Student: The target is a RidA family protein from a Chloroflexota bacterium.

Target sequence: MSQKVAISTNRAAAPIGPYSQGVRWDRLIFTASVPTSNPAHGAAPEGDVRAATRNALENIKAIVEAGGSSLDQVLKVTLYIRDMADFATINEVYTQYFANEPRPARSLVTVPAARSPVSFDAIAYVPE

Starting nanobody sequence: EVQLVESGGGLVQAGGSLRLSCVASGIIVEDSDLAWYRQPPGNERDWVATIIDDLIMYADSVKGRFTVSRDNAKNTLYLQMNSLEPEDTATYYCWDQESAIWGQGTLVTVSS

Structure prediction before any mutation:
């Protein structure tokens, strides 16, 4: 039975606690939830939900790719939203990152106390 | 523009102590999610400690020996390192999650 392996990449935001950016077991990848800053783009401007969403999804993309997969191989996304007023904007950016059919399964969770307007985590597979 | 400047590194004998400083501009330390990392020579950066509001978390390897604090009036984050061991030798960085900015690092060398 294969053991789980930590995924680590400098192309995604560094962890801010005792966790991995992602974990791979066999052909499955699980990401942590991601912040709205990214090494390539820095901080999202205050109030810029579109930039915040883009940065978060770039973190997901970087982690999944570092694990040997791609966004087209994401099976499940959990979407965390601080304020539902932002949902349409978040969804517009989201569809640019998950444009190809079939799109991942998705859950939506509201987190009014969150420090960021949006976050994601994902489960992906690594093809043979 | 966000800037983080670490200082206080140097050469210390095993069992000694050092206090590192990270002076911030462009962010408010009191309101920020901040971490200390270290990079041993020839190795990856390792998480050391995090401060978020009143919550402070430490890596198991430093618990009981290292203490994080901040001085909000000076906009500065501190890492007090006690009972230093040769394996604590590393370049120490502070990290701001919101901006994704690293400081330049300060070198700590612990000799036996």
């Amino acid at each position: 039975m294969s053991q789980k392996v930590a995924i680590s990449t400098n192309r995604a935001a560094a962890p801010i606690g005792p966790y991995s950016q992602g974990v791979r077991w066999d052909r499955l990848i699980f990401t942590a939830s991601v912040p709205t800053s990214n090494p390539a783009h820095g901080a999202a401007p205050e109030g810029d939900v579109r930039a915040a969403t883009r940065n978060a999804l770039e973190n997901i993309k970087a982690i999944v790719e570092a694990g040997g997969s791609s966004l087209d191989q994401v099976l499940k996304v959990t979407l965390y939203i601080r304020d539902m007023a932002d949902f349409a904007t978040i969804n517009e950016v989201y569809t640019q990152y998950f444009a190809n059919e079939p799109r991942p399964a998705r859950s939506l969770v509201t987190v009014p106390a969150a420090r960021s307007p949006v976050s994601f985590d994902a489960i992906a597979y690594v093809p043979e | 523009e966000v800037q983080l400047v670490e200082s206080g590194g140097g050469l210390v004998q095993a069992g000694g102590s050092l206090r590192l400083s990270c002076v911030a501009s462009g962010i408010i330390v009191e309101d920020s999610d901040l971490a200390w990392y270290r990079q041993p020579p020839g190795n990856e950066r390792d998480w050391v400690a995090t401060i978020i509001d009143d919550l402070i978390m430490y890596a198991d390897s430093v618990k009981g020996r290292f203490t994080v604090s901040r001085d909000n009036a000076k906009n500065t984050l501190y890492l007090q390192m006690n009972s230093l061991e040769p394996e604590d030798t590393a370049t120490y960085y502070c990290w701001d999650q919101e901006s994704a900015i690293w400081g330049q690092g300060t070198l700590v060398t612990v000799s036996s």

Tutor: All structures and binding outcomes here are computed, not measured.

Student: Numbering each chain sequentially, the first design changes the binder's D to Q at position 53, Q to V at 97 and E to D at 98. What happens?

Tutor: D53, in CDR2, forms a salt bridge with target R115. In CDR3, Q97 packs against target I16 and P35 and makes a backbone hydrogen bond to S37, while E98 grazes target S37 and A43. The design scores far below the starting nanobody, our reference, and has no reliable pose. Losing the salt bridge may contribute.

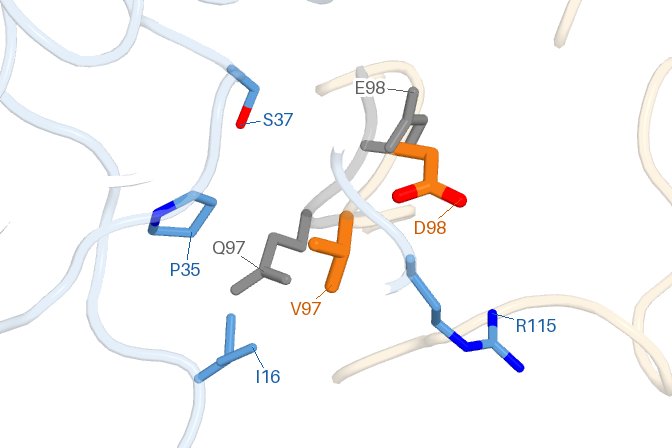
Q to V at 97 and E to D at 98 with target I16, P35, S37 and R115; old side chains are gray, new ones orange and target residues blue. Throughout, dashed lines are the polar contacts of just the one model drawn; the discussion ignores those that don't recur across predictions.

Student: What about A to G at position 35, again with E to D at 98?

Tutor: Binder A35, in CDR1, just brushes target I16, and E98 is similarly peripheral. The modelled interface deteriorates sharply, leaving no dependable pose. Such light contacts do not explain why.

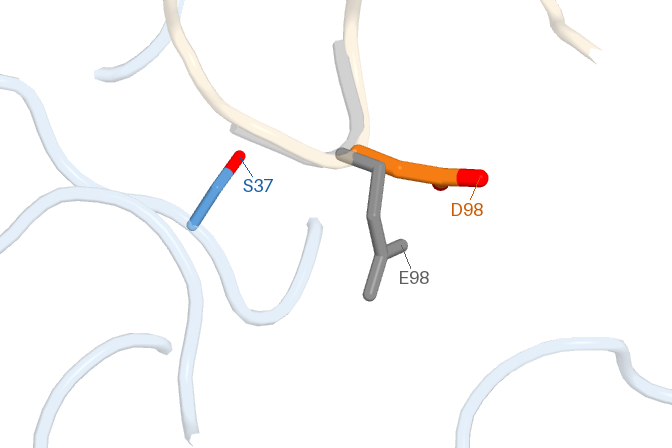
E to D at 98 with target S37.

Student: And T to Q at position 50 with S to R at 99?

Tutor: Binder T50 rests against target I16 and hydrogen-bonds to its backbone; S99 skims target S37, G42 and A43. This pair underperforms badly in silico and cannot be placed confidently. Glutamine may be too long to reproduce threonine's close hydrogen bond.

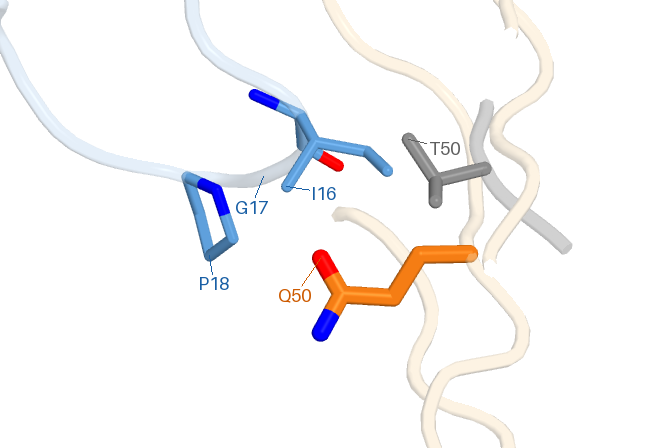
T to Q at 50 with target I16, G17 and P18.

Student: Next is I to T at position 28, Q to H at 97 and E to N at 98.

Tutor: Binder I28 has no lasting contact, Q97 lies against target I16, P35 and S37, and E98 sits at the edge. The design comes out ahead in the prediction and becomes the reference. H97 and N98 preserve the old contacts, T28 stays clear, and binder A100 now packs against target S37 and N38. CDR3 may settle more snugly, though no single replacement can take the credit.

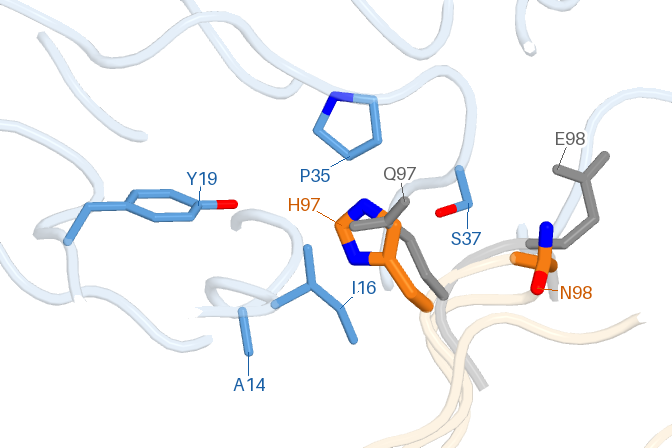
Q to H at 97 and E to N at 98 with target A14, I16, Y19, P35 and S37.

Student: How about D to W at position 33 and A to M at 35?

Tutor: Binder D33, in CDR1, also forms a salt bridge with target R115, and A35 lies near target I16. The design scores far below the reference, with no trustworthy pose. Tryptophan cannot pair charges with arginine, and both larger side chains may crowd the site.

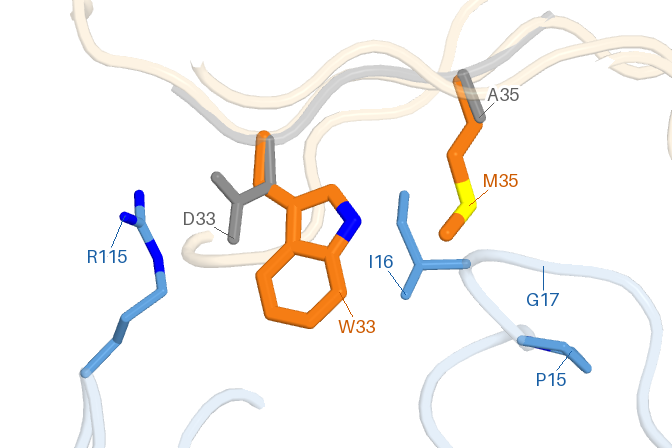
D to W at 33 and A to M at 35, laid onto the earlier pose, with target P15, I16, G17 and R115.

Student: Suppose we take D to G at position 33 and I to L at 52.

Tutor: Alongside D33's salt bridge, binder I52 lightly touches target I16 and R115. Again the modelled interface deteriorates severely and the pose is uncertain. Glycine adds no bulk, so the missing charge is a plausible common cause.

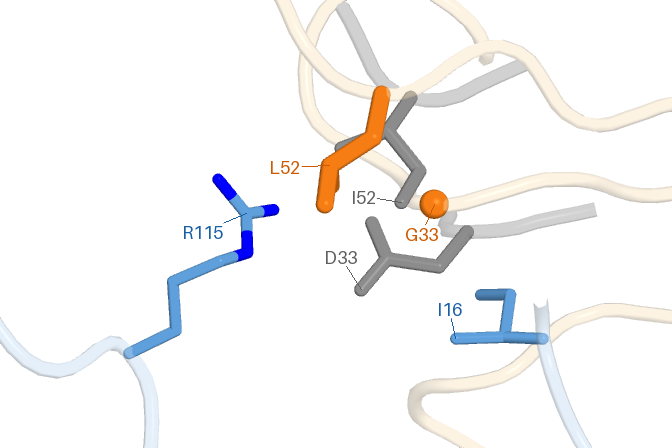
D to G at 33 and I to L at 52 with target I16 and R115.

Student: What of A to V at position 35, D to N at 53 and N to S at 98?

Tutor: Binder A35 brushes target I16, D53 pairs with target R115, and N98 grazes target S37 and A43. The design comes out far behind in the prediction. V35 packs against I16, but N53 offers R115 only a hydrogen bond. Despite some new packing elsewhere, binder W95 loses target A14, and H97 and A100 lose their hold on S37. Weaker charge pairing and a shifted CDR3 probably outweigh the gains.

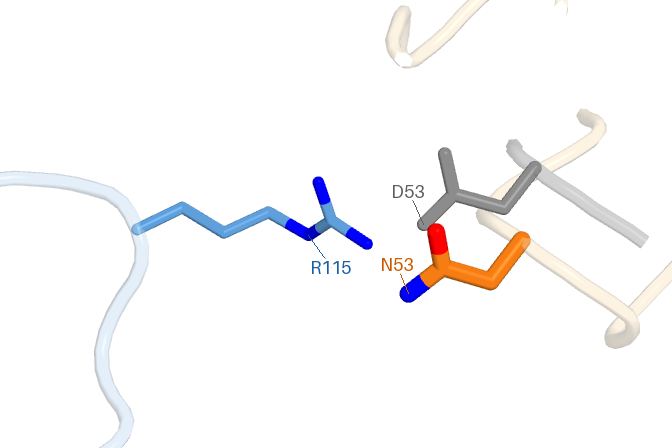
D to N at 53 with target R115.

Student: Then A to E at position 35 and A to I at 100?

Tutor: Binder A35 borders target I16, and A100 lies against target S37 and N38. This design underperforms heavily in silico, without a credible pose. A charge beside greasy I16 could be costly, as could extra bulk at 100.

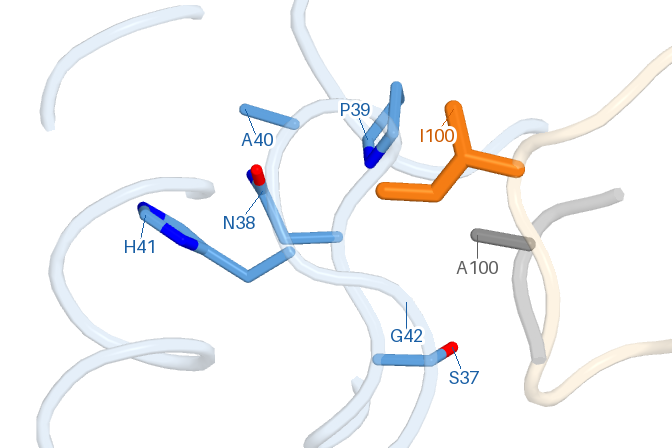
A to I at 100, laid onto the earlier pose, with target S37, N38, P39, A40, H41 and G42.

Student: And I to T at position 56 with S to K at 99?

Tutor: Binder I56 makes no steady contact, and S99 skims target S37, G42 and A43. The modelled interface improves, so both replacements enter the reference. T56 remains out of contact, while K99 packs against target A43. Binder W47 also gains target I16, and H97 hydrogen-bonds to the backbone of target A14, suggesting a closer overall fit.

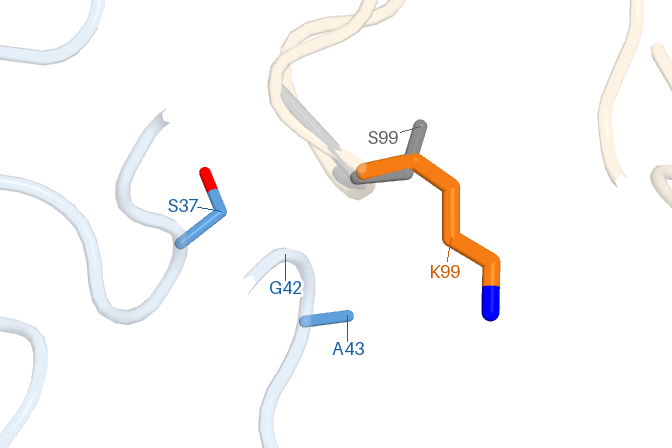
S to K at 99 with target S37, G42 and A43.

Student: What follows from T to L at position 28 and K to N at 99?

Tutor: Binder T28 has no stable contact, whereas K99 leans on target A43. The design scores above the reference and takes its place. L28 finds no partner, and N99 only grazes target S37, G42 and A43. The contacts do not explain the gain, but lysine's packing appears dispensable.

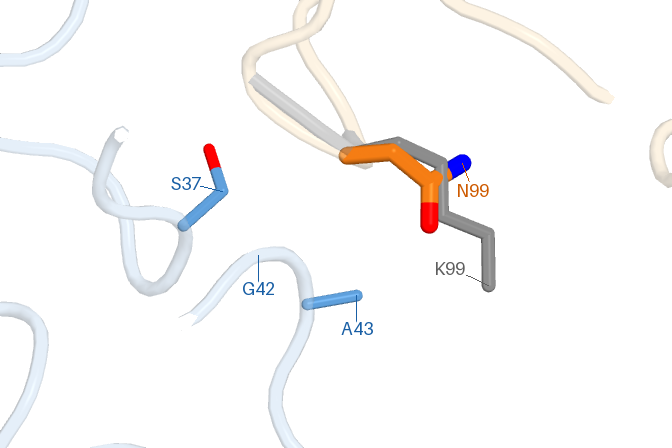
K to N at 99 with target S37, G42 and A43.

Student: Now D to E at position 33 and L to D at 34?

Tutor: Binder D33 pairs with target R115, and L34 brushes target I16. The design scores about level with the reference, which stays. E33 keeps the salt bridge and also packs against R115, while D34 makes no steady contact. Charge seems to matter more than exact length at 33.

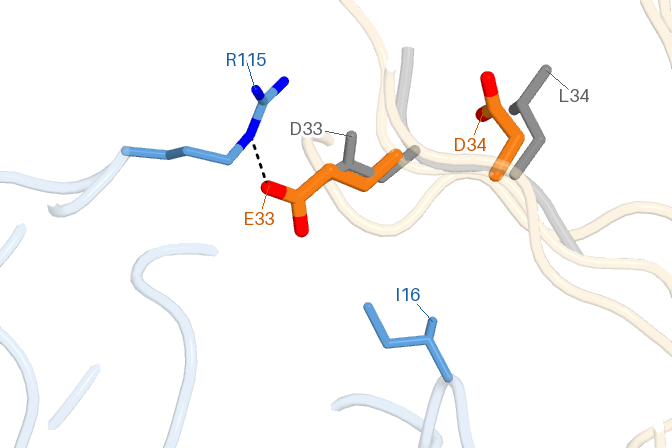
D to E at 33 and L to D at 34 with target I16 and R115.

Student: How do D to N at position 53 and N to V at 98 fare?

Tutor: Binder D53 holds target R115, and N98 lightly meets target S37 and A43. The design comes out behind in the prediction. V98 gains a backbone hydrogen bond to S37, but N53 lets go of R115 and binder W47 loses target I16. An amide appears to be a poor substitute for the acid at 53.

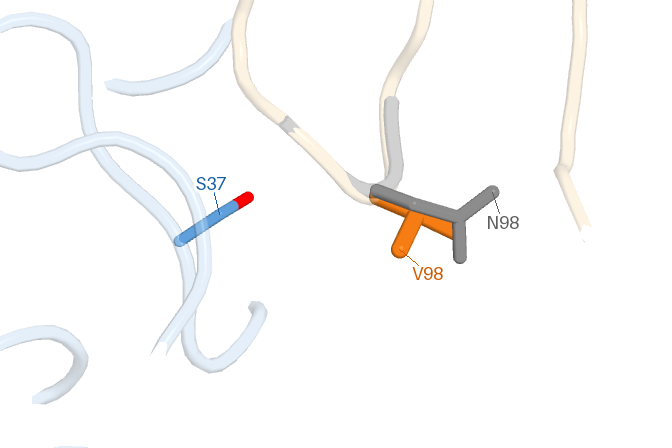
N to V at 98 with target S37.

Student: Consider D to N at position 33, H to R at 97 and N to A at 98.

Tutor: Binder D33 bridges to target R115, H97 engages target A14, I16, P35 and S37, and N98 is marginal. The modelled interface deteriorates greatly. N33 keeps only a hydrogen bond to R115, R97 trades its bond to A14 for one to target Y19, and binder A100 loses packing on target P39. A new backbone bond from binder D31 to R115 apparently cannot make up for these losses.

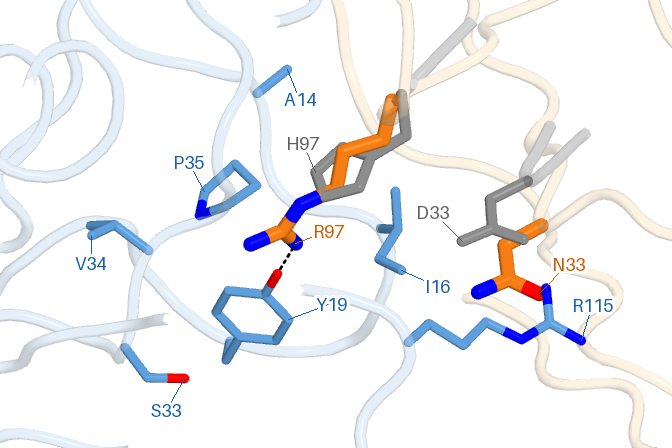
H to R at 97 and D to N at 33 with target A14, I16, Y19, S33, V34, P35 and R115.

Student: What about D to K at position 53, N to S at 99 and A to N at 100?

Tutor: Binder D53 pairs with target R115, N99 skims the surface, and A100 packs against target S37, N38 and P39. The design scores far below the reference. K53 puts a positive charge near R115, probably repelling it. S99 remains peripheral, N100 merely brushes alanine's former partners, and binder H97 loses its bond to target A14.

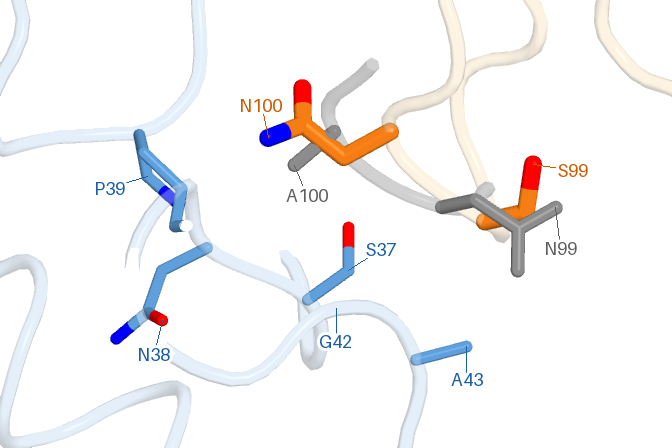
A to N at 100 and N to S at 99 with target S37, N38, P39, G42 and A43.

Student: And D to M at position 33 with T to F at 50?

Tutor: Binder D33 binds target R115, and T50 hydrogen-bonds to the backbone of target I16. The pair comes out far behind in the prediction. Both new side chains pack against I16, and F50 also reaches target G17, but the salt bridge and hydrogen bond are gone. Hydrophobic contact seems unable to replace them.

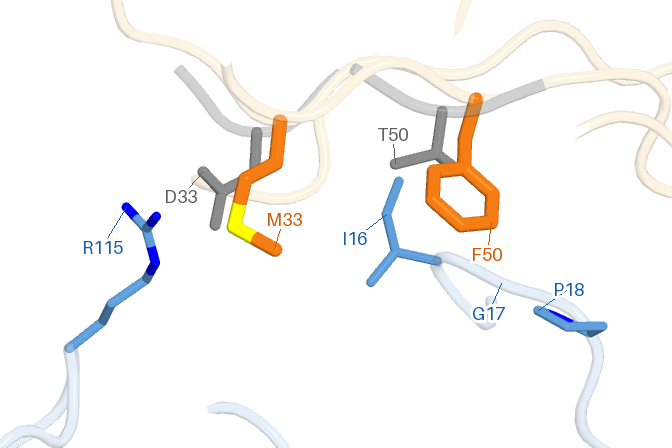
T to F at 50 and D to M at 33 with target I16, G17, P18 and R115.

Student: Next, H to I at position 97 and N to L at 98?

Tutor: Binder H97 packs against target I16 and P35 and hydrogen-bonds to target A14 and S37; N98 grazes target S37 and A43. The design underperforms drastically in silico, with no convincing pose. Isoleucine, like valine earlier, branches near the backbone and lacks a polar tip, which may suit this spot poorly.

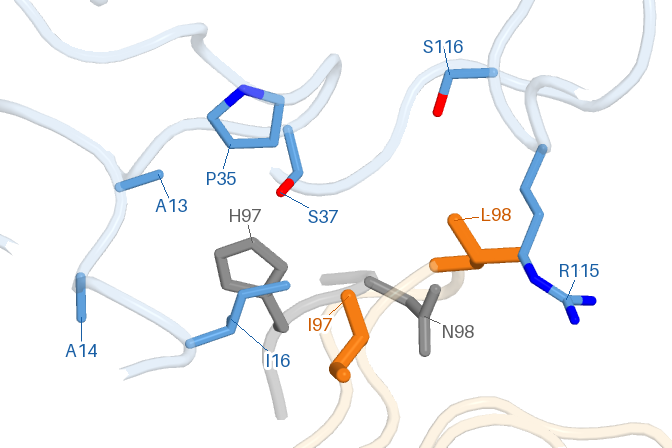
H to I at 97 and N to L at 98 with target A13, A14, I16, P35, S37, R115 and S116.

Student: What about W to M at position 95 and A to I at 100?

Tutor: Binder W95, in CDR3, covers target A13 and A14, while A100 sits against target S37, N38 and P39. The modelled interface deteriorates by a wide margin. I100 keeps those contacts and adds A13, but M95 only skims A14. Losing the broad aromatic face is a likely cost, though isoleucine may share the blame.

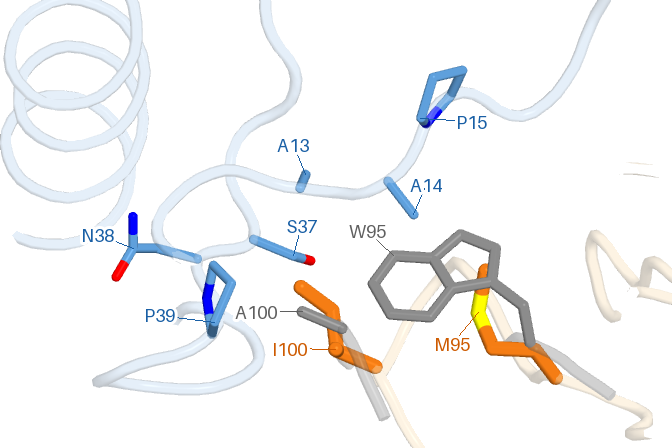
A to I at 100 and W to M at 95 with target A13, A14, P15, S37, N38 and P39.

Student: Which design is best overall?

Tutor: The one carrying I to L at position 28, I to T at 56, Q to H at 97, E to N at 98 and S to N at 99. It scores far above the start, with a confidently predicted interface.

Final sequence: EVQLVESGGGLVQAGGSLRLSCVASGILVEDSDLAWYRQPPGNERDWVATIIDDLTMYADSVKGRFTVSRDNAKNTLYLQMNSLEPEDTATYYCWDHNNAIWGQGTLVTVSS

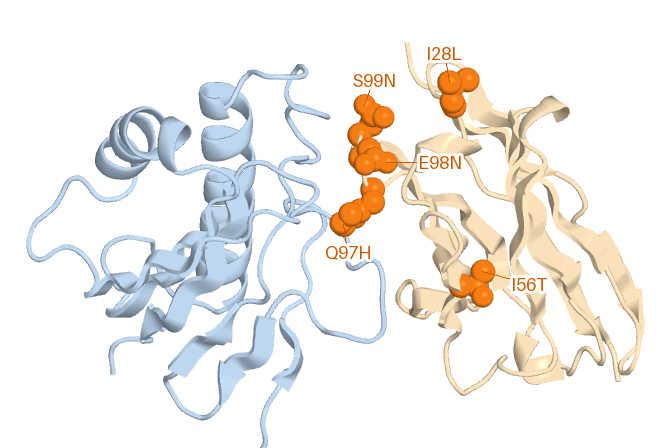
The whole final complex, with the target pale blue, the binder pale orange and side chains that differ from the start as orange spheres.

Student: So what does this target want from a binder?

Tutor: The predictions favor acids facing target R115: aspartate or glutamate at binder position 33, and aspartate at 53. Along the target loop from A13 to P18, they favor aromatic packing from W95 and framework W47 and W102, with hydrogen bonds to the target backbone from framework Y37, T50 and H97. Histidine suits 97, where it also packs against target I16 and P35, and a small alanine suits 100, against target S37 to P39. Asparagine serves at the lightly contacting 98 and 99.

Because replacements always come in groups, individual effects remain inferences. Still, the predictions argue against neutral or positive residues at 33 and 53, larger ones at 50 and 100, replacing A35 or W95, and giving up polar interactions for hydrophobic bulk.